Nanobody substitutions at an arginine-rich site on an AAA+ ATPase

An arginine on a target loop, flanked by a methionine and close to a glycine with an accessible backbone, marked this site on an AAA+ ATPase domain-containing protein from Coriobacteriia. More arginines lined the surrounding loops and helices. All structures and binding effects described here were predicted by computer, and none was measured.

Target sequence: MVGYEPCGCPGAERERQEADREEAERGAREDAERRRRAYERAGIKPRFAGAESPMAAGVMEGVRRGRGAYIFGPVGTGKSHLASAVARMAVDEGMRVRVTDMPGIIARLKGTFGTQASEEDVLAGLSRCGLLVIDDLGKEPPTDWTLTQVFRVINDRYETMRPVVVTSQYDLKALGGRLSRNGDVDTALAIVSRLSEMCAKHEMRGADRRLHVQG

Starting nanobody: EVQLVESGGGLVQPGGSLRLSCAASGFKFDFFVLSWVRQAPGKGLEWVATIDWLFDRIDYVDSVQGRFTISRDNAKKSLYLQMNSLRAEDTAVYYCARGGFRPSRPELGFDKRGQGTLVTVSS

A model of the two together, with the target as the first chain:
């Protein structure tokens, strides 16, 4: 038992307990809002603010050591959920995280045209964060210009041992073909080579996985 | 193992200056946001300042804005706090912390902290 005597007034004790509860609830709401804003600043969409996956801890363990993950498989197998769960964990641990996709990279780079901001500054932001997540790589074949920009980001992260988490419908071999459809085979293969070396590979499979479990 | 070791505290007169240092080990220092938090006697933790690993985002609590400067040296895995124009209200144990800023609940928002270094501002 704790070592003090209460005031002895039941109404005063209930009022104090209600006030403590209200303050705790307000603090929790403020903390949740701050966390939500941190996720939004990182690029984690509101849909994924609560993302969880049994595989996320293993991927995050690699991320802490500077090793990325290449998460591939058919549409609807939870790739974006896994990547978002890893990104959320990284943000919660205080890592600088950027979650994006090819359209987002292109839009940011094109947004510098006709301004004083430079492509190098945008690329530096993507290259130097603690964790970069690129969602759905290879969804559409890139232009040669876009492919060159992606290579610059990937190569700098490779050289500085900064992790990248990539999701894709394609395994790495197929990704190479997808990225080179517009003719720049050398850049596409260089990207795939870097990702193959930087990343642990995680194949995502459909709901049929339960049918193959023994035990 | 993650370690953070603060140093540089001491006794200083109002209006004076001190520079705090924090030596870090056991993690990829340049991947992380780093912060200073402090605890005045009999008070809870208060967030003081946060610096991004690229030095492009720096935030301070309003009460120290313009007087304190946070900086980091990724090569030395060190975090610094230059404190100028010190006031009695700055008296506290100062902690170096790895992780995000959580001003309403700082004790829950910082993954790891050091042991602290005491700063006393007194005549």

Numbering runs sequentially along each chain, without an antibody scheme. That arginine, target R96, initially met the binder's CDR2. CDR1 lay across target G94, M95, G130, R162 and P163, while CDR3 reached the helix carrying target D31 and R34.

The first variant was D52I, replacing a CDR2 aspartate that formed a salt bridge with target R96. Modeling suggested looser binding than the starting design, which remained the current lead. No reliable pose emerged, so the loss of the charge pair was a plausible but unconfirmed cause.

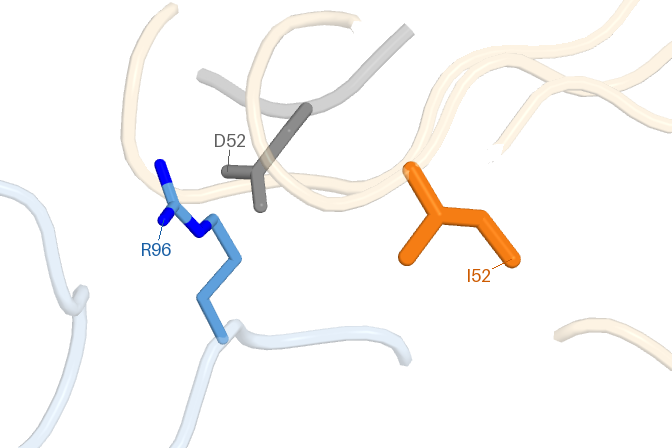
D52I beside target R96, with the old side chain gray, the new one orange and target residues blue. These views use one predicted model apiece and draw its polar contacts as dashes; the text goes by what most predictions agree on, which may be fewer bonds.

W53Y/F101L changed a CDR2 tryptophan resting against target R96, R128 and C129, and a CDR3 phenylalanine that grazed target R34. This binder was predicted to engage more tightly and became the current lead. Y53 held no steady contact, while L101 settled against target R34, R35, A38 and V91. Leucine may have fitted the helix better, although neither substitution was tested alone.

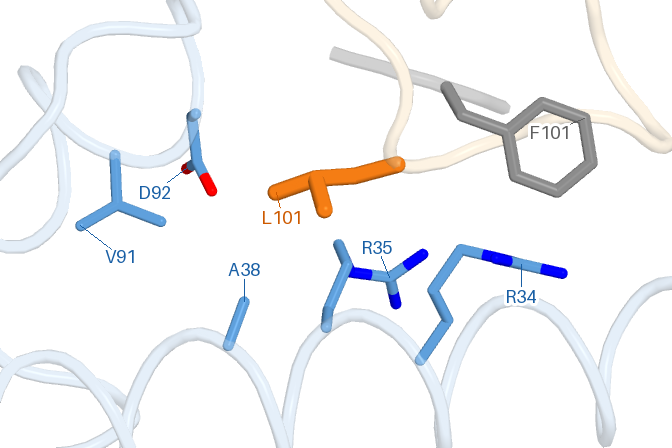
F101L among target R34, R35, A38, V91 and D92, with the old binder overlaid on the new pose.

F31L altered the CDR1 residue that sat against target M95, G130, R162 and P163 and shared a backbone hydrogen bond with target R96. It made for a far better predicted binder and was carried forward. Leucine kept the packing but lost that bond, and binder K28 gained contacts with target R64, R65 and T160. The smaller hydrophobic side chain probably let the loop seat more favorably.

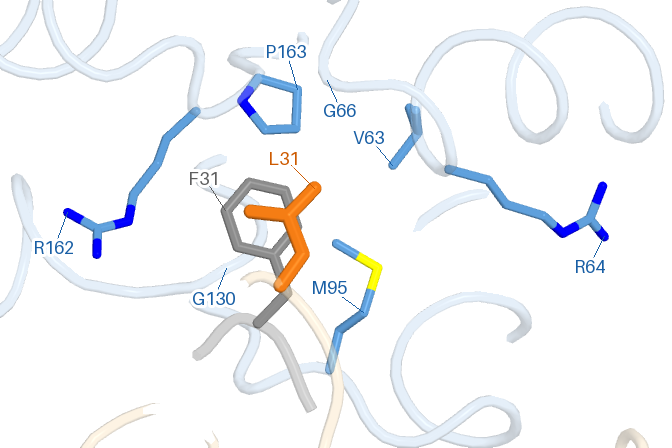
F31L near target M95, G130, R162 and P163.

V33A shortened a CDR1 residue that touched target G94 and bonded to it backbone to backbone. Binding was expected to stay about the same, and the lead kept valine. Alanine lost the packing but preserved the hydrogen bond, suggesting that the main chain mattered most here.

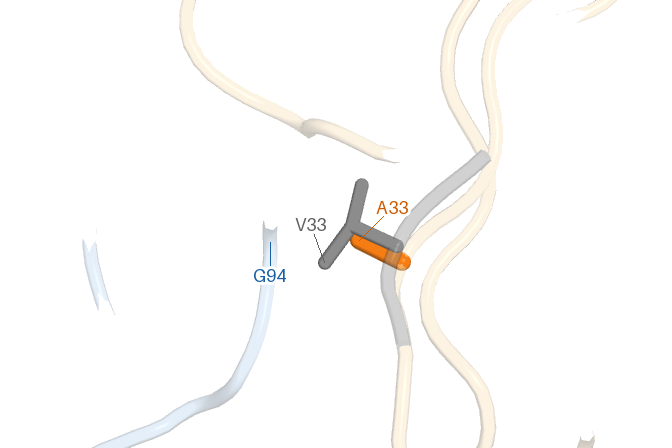
V33A beside target G94.

R57Y replaced a CDR2 arginine lying near the like charge of target R96. Predicted affinity fell below that of the current lead, so arginine stayed. Tyrosine found no lasting partner, and binder K28 lost its hydrogen bond to the target T160 backbone. The local contacts did not explain why removing an apparent repulsion hurt.

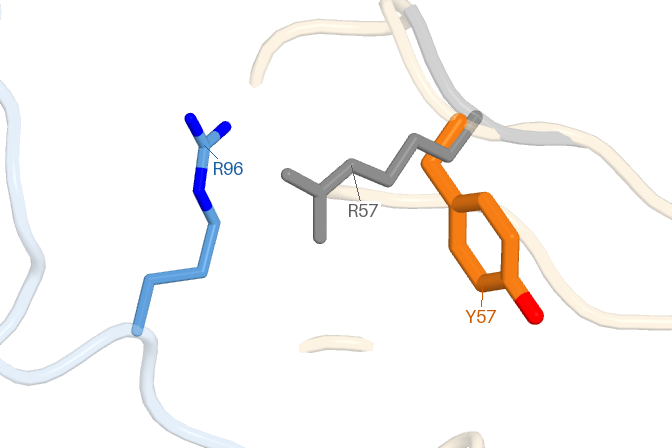
R57Y near target R96.

L31T/D56S/S104G involved all three CDRs. Binder L31 had packed into the patch around target M95, D56 had paired with target R96, and S104 had hydrogen-bonded to target G27 and D31. The modeled complex indicated much looser binding, and the variant was dropped. T31 lost target M95 and P163, S56 made no steady contact, and G104 only brushed the helix. Any of these losses could have contributed.

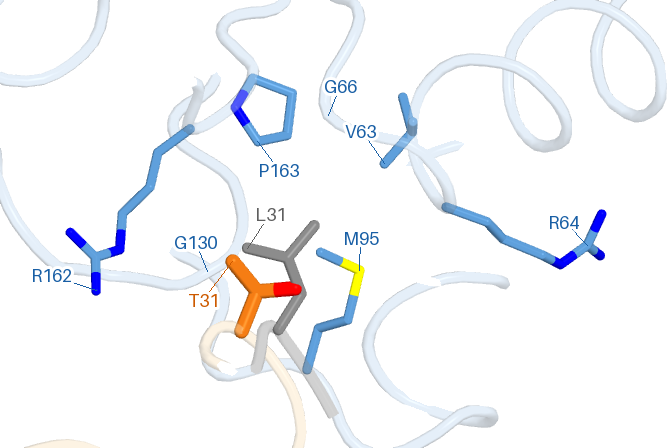
L31T near target M95, G130, R162 and P163.

R102W/F110K/D111L came next, all in CDR3. The backbone of binder R102 had bonded to target R34, F110 had no regular partner, and D111 had lain against the similarly charged target E93. The variant was computed to bind more tightly and became the current lead. None of the new residues contacted the target steadily. Relief of the repulsion at E93 was one possible reason, but the three effects could not be separated.

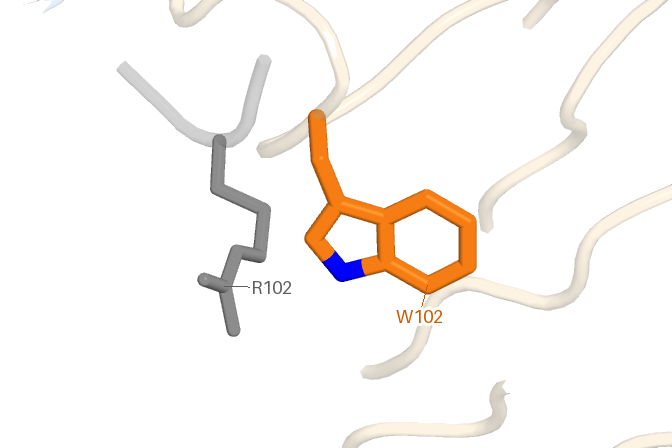
R102W, with the old binder overlaid on the new pose and no target residue close enough to draw.

K28R/Y53D changed CDR1 and CDR2. Binder K28 had touched target R65 and M161 and bonded to the backbones of target R64 and T160. Y53 by now lay against target R96 and bonded to the backbones of target R128 and G130. The pair made for a worse predicted binder and was set aside. The pose shifted, R28 lost the R64 bond and approached positively charged target R162, and D53 traded the tyrosine's contacts for a salt bridge with R96. Either change could have been costly.

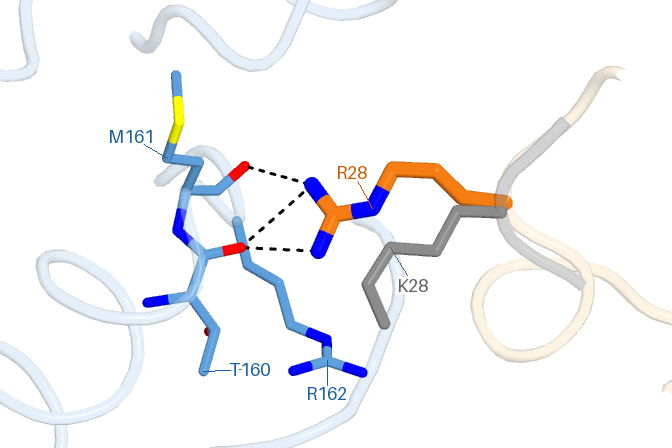
K28R near target T160, M161 and R162, with the old binder overlaid on the new pose.

K28Y put a ring in place of the same lysine, which lay along target R65 and M161. Binding was expected to weaken, so lysine stayed. Tyrosine kept the bonds to target R64 and T160 and packed against R65 and G66, but left M161. A long, flexible, positive side chain may have suited this spot better.

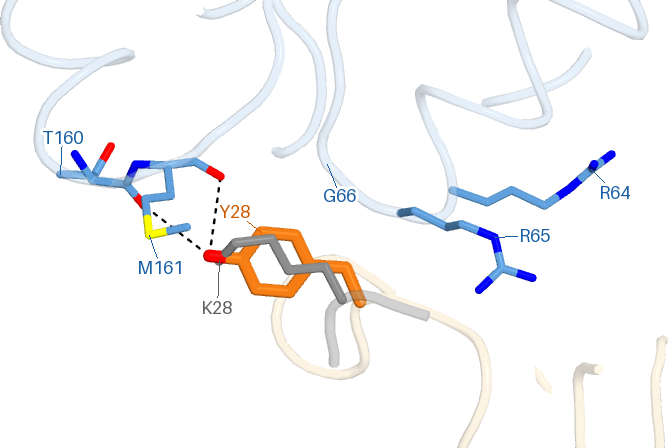
K28Y among target R64, R65, G66, T160 and M161.

K28R alone revisited that lysine and its contacts with target R64, R65, T160 and M161. Computed affinity stood about level with the current lead, which was retained. Arginine preserved the R64 bond and the packing, and bonded to the backbone of M161 instead of T160. This fitted a preference for long cations and cast suspicion on Y53D in the earlier pair.

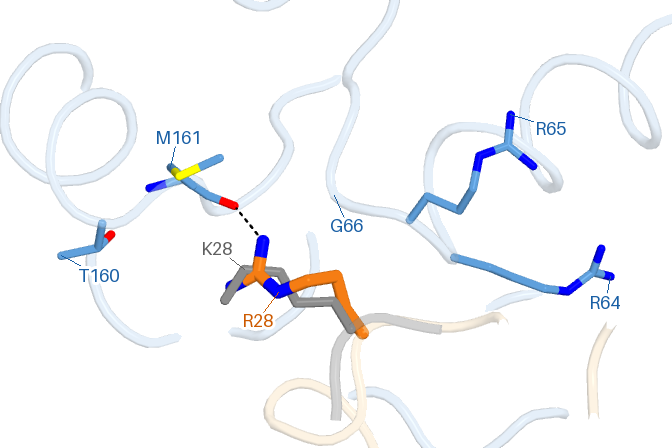
K28R among target R64, R65, G66, T160 and M161.

S104A removed the hydroxyl from a CDR3 serine that now touched target V91 and hydrogen-bonded to target D92. The model suggested essentially unchanged binding, and serine was kept. Alanine still touched V91, so the bond to D92 apparently added little, perhaps because water could replace it.

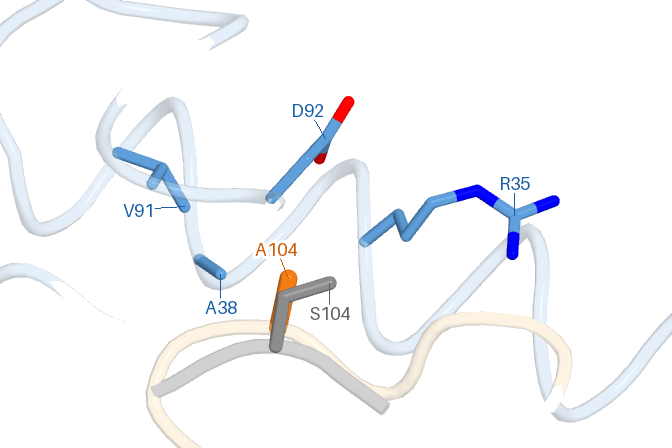
S104A near target R35, A38, V91 and D92.

L54Y/R105E replaced a CDR2 leucine resting on target R128 and a CDR3 arginine that paired with target D31 while lying against target R34. This binder was predicted to engage about as tightly as the current lead and was not adopted. Y54 kept R128 and added a hydrogen bond to target R162, but E105 had no stable contact, and binder Y53 lost its hold on target R96, R128 and G130. Gains and losses may have canceled.

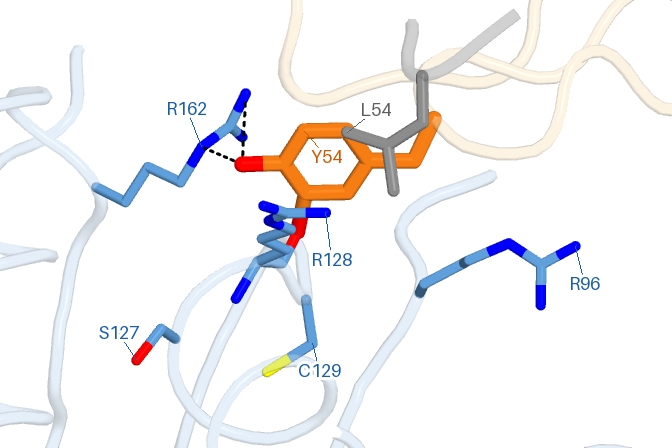
L54Y near target R96, R128, C129 and R162.

L31T/V33T placed threonines at the CDR1 positions contacting the target's M95 patch and G94. Predicted binding was about the same, leaving the lead in place. T31 again lost target M95 and P163, while T33 added a hydrogen bond to the G94 backbone. Either that bond compensated, or threonine at 31 cost little and the earlier triple suffered mainly from D56S, S104G or both.

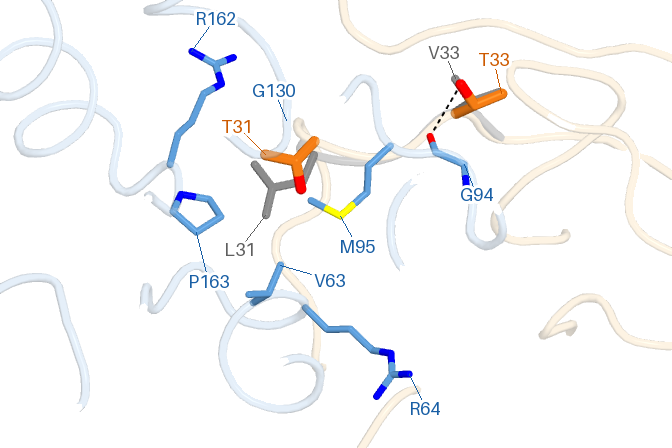
L31T/V33T near target G94, M95, G130, R162 and P163.

Y53D alone replaced the CDR2 tyrosine that lay against target R96 and bonded to the backbones of target R128 and G130. Binding was expected to weaken greatly, and tyrosine stayed. D53 formed a salt bridge with R96, but binder D56 lost its own. The new aspartate seemingly just displaced an existing partner while giving up the ring and hydroxyl. Why the loss was milder alongside K28R was unclear.

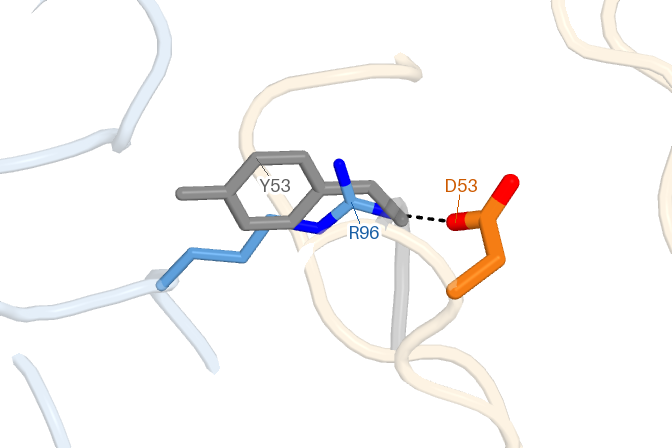
Y53D beside target R96, with the old binder overlaid on the new pose.

L31D/L54H/D56P changed the leucines on the target's M95 patch and R128, along with an aspartate paired with target R96. Predicted affinity stood far below that of the current lead, and the variant was discarded. In a shifted pose, binder D31 paired with target R162 but left M95 and P163, H54 bonded to R96, and P56 had no steady partner. Binder K28 also lost target R64 and R65. Charge in a largely nonpolar patch, the missing D56 bridge and proline's rigidity were all possible causes.

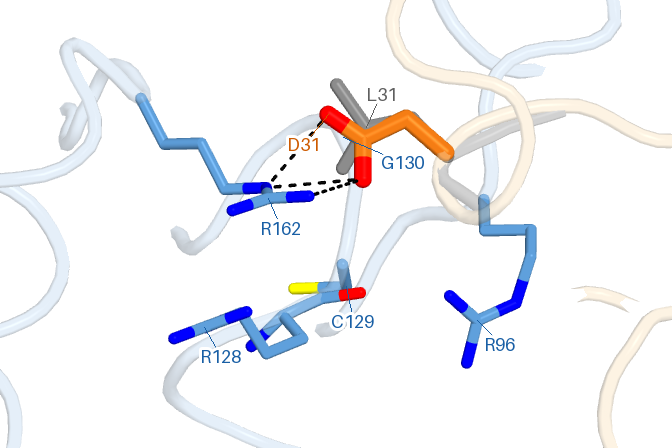
L31D near target R96, C129, G130 and R162, with the old binder overlaid on the new pose.

P103R replaced a CDR3 proline that touched target G94. The modeled complex suggested tighter binding, and the substitution was kept. The backbone of R103 bonded to target D31, binder L101 picked up G94, and binder W102 gained packing against target R35 and A38. Proline lacks a backbone NH and restricts loop shape, so its removal may have mattered more than the added charge.

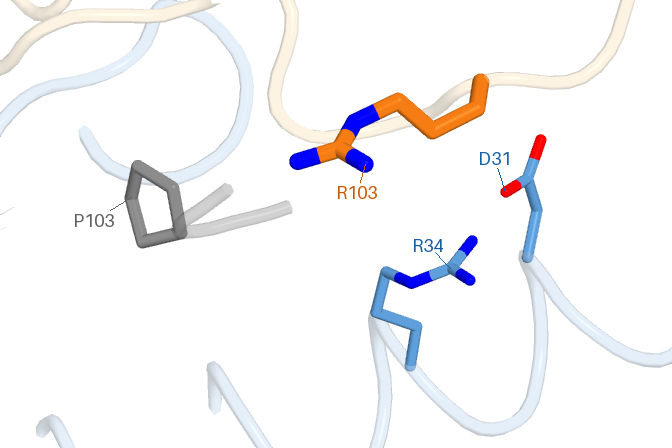
P103R near target D31 and R34, with the old binder overlaid on the new pose.

That variant was the best overall, with far better predicted binding than the start and a confidently modeled interface. It carried F31L/W53Y/F101L/R102W/P103R/F110K/D111L.

Final nanobody: EVQLVESGGGLVQPGGSLRLSCAASGFKFDLFVLSWVRQAPGKGLEWVATIDYLFDRIDYVDSVQGRFTISRDNAKKSLYLQMNSLRAEDTAVYYCARGGLWRSRPELGKLKRGQGTLVTVSS

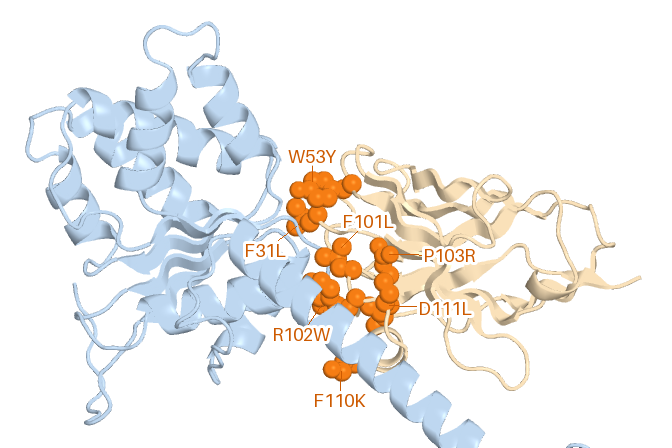
The final complex, with the target pale blue, the binder pale orange and side chains that differ from the start as orange spheres.

The predictions favored a binder that surrounded target R96 with aspartates at 52 and 56 and a tyrosine at 53, whose hydroxyl could reach nearby target backbone. In CDR1 they favored leucine over phenylalanine at 31 against target M95 and P163, lysine or arginine at 28, and a backbone bond from 33 to target G94. In CDR3 they favored arginine over proline at 103, with W102 ending up against the target helices, while the hydroxyl at 104 was dispensable when tested.

The changes to avoid were isoleucine at 52, aspartate at 53, tyrosine at 28 or 57, and the combinations that altered both L31 and D56. Despite the site's many arginines, adding an acid never improved predicted binding, even when it formed a new salt bridge.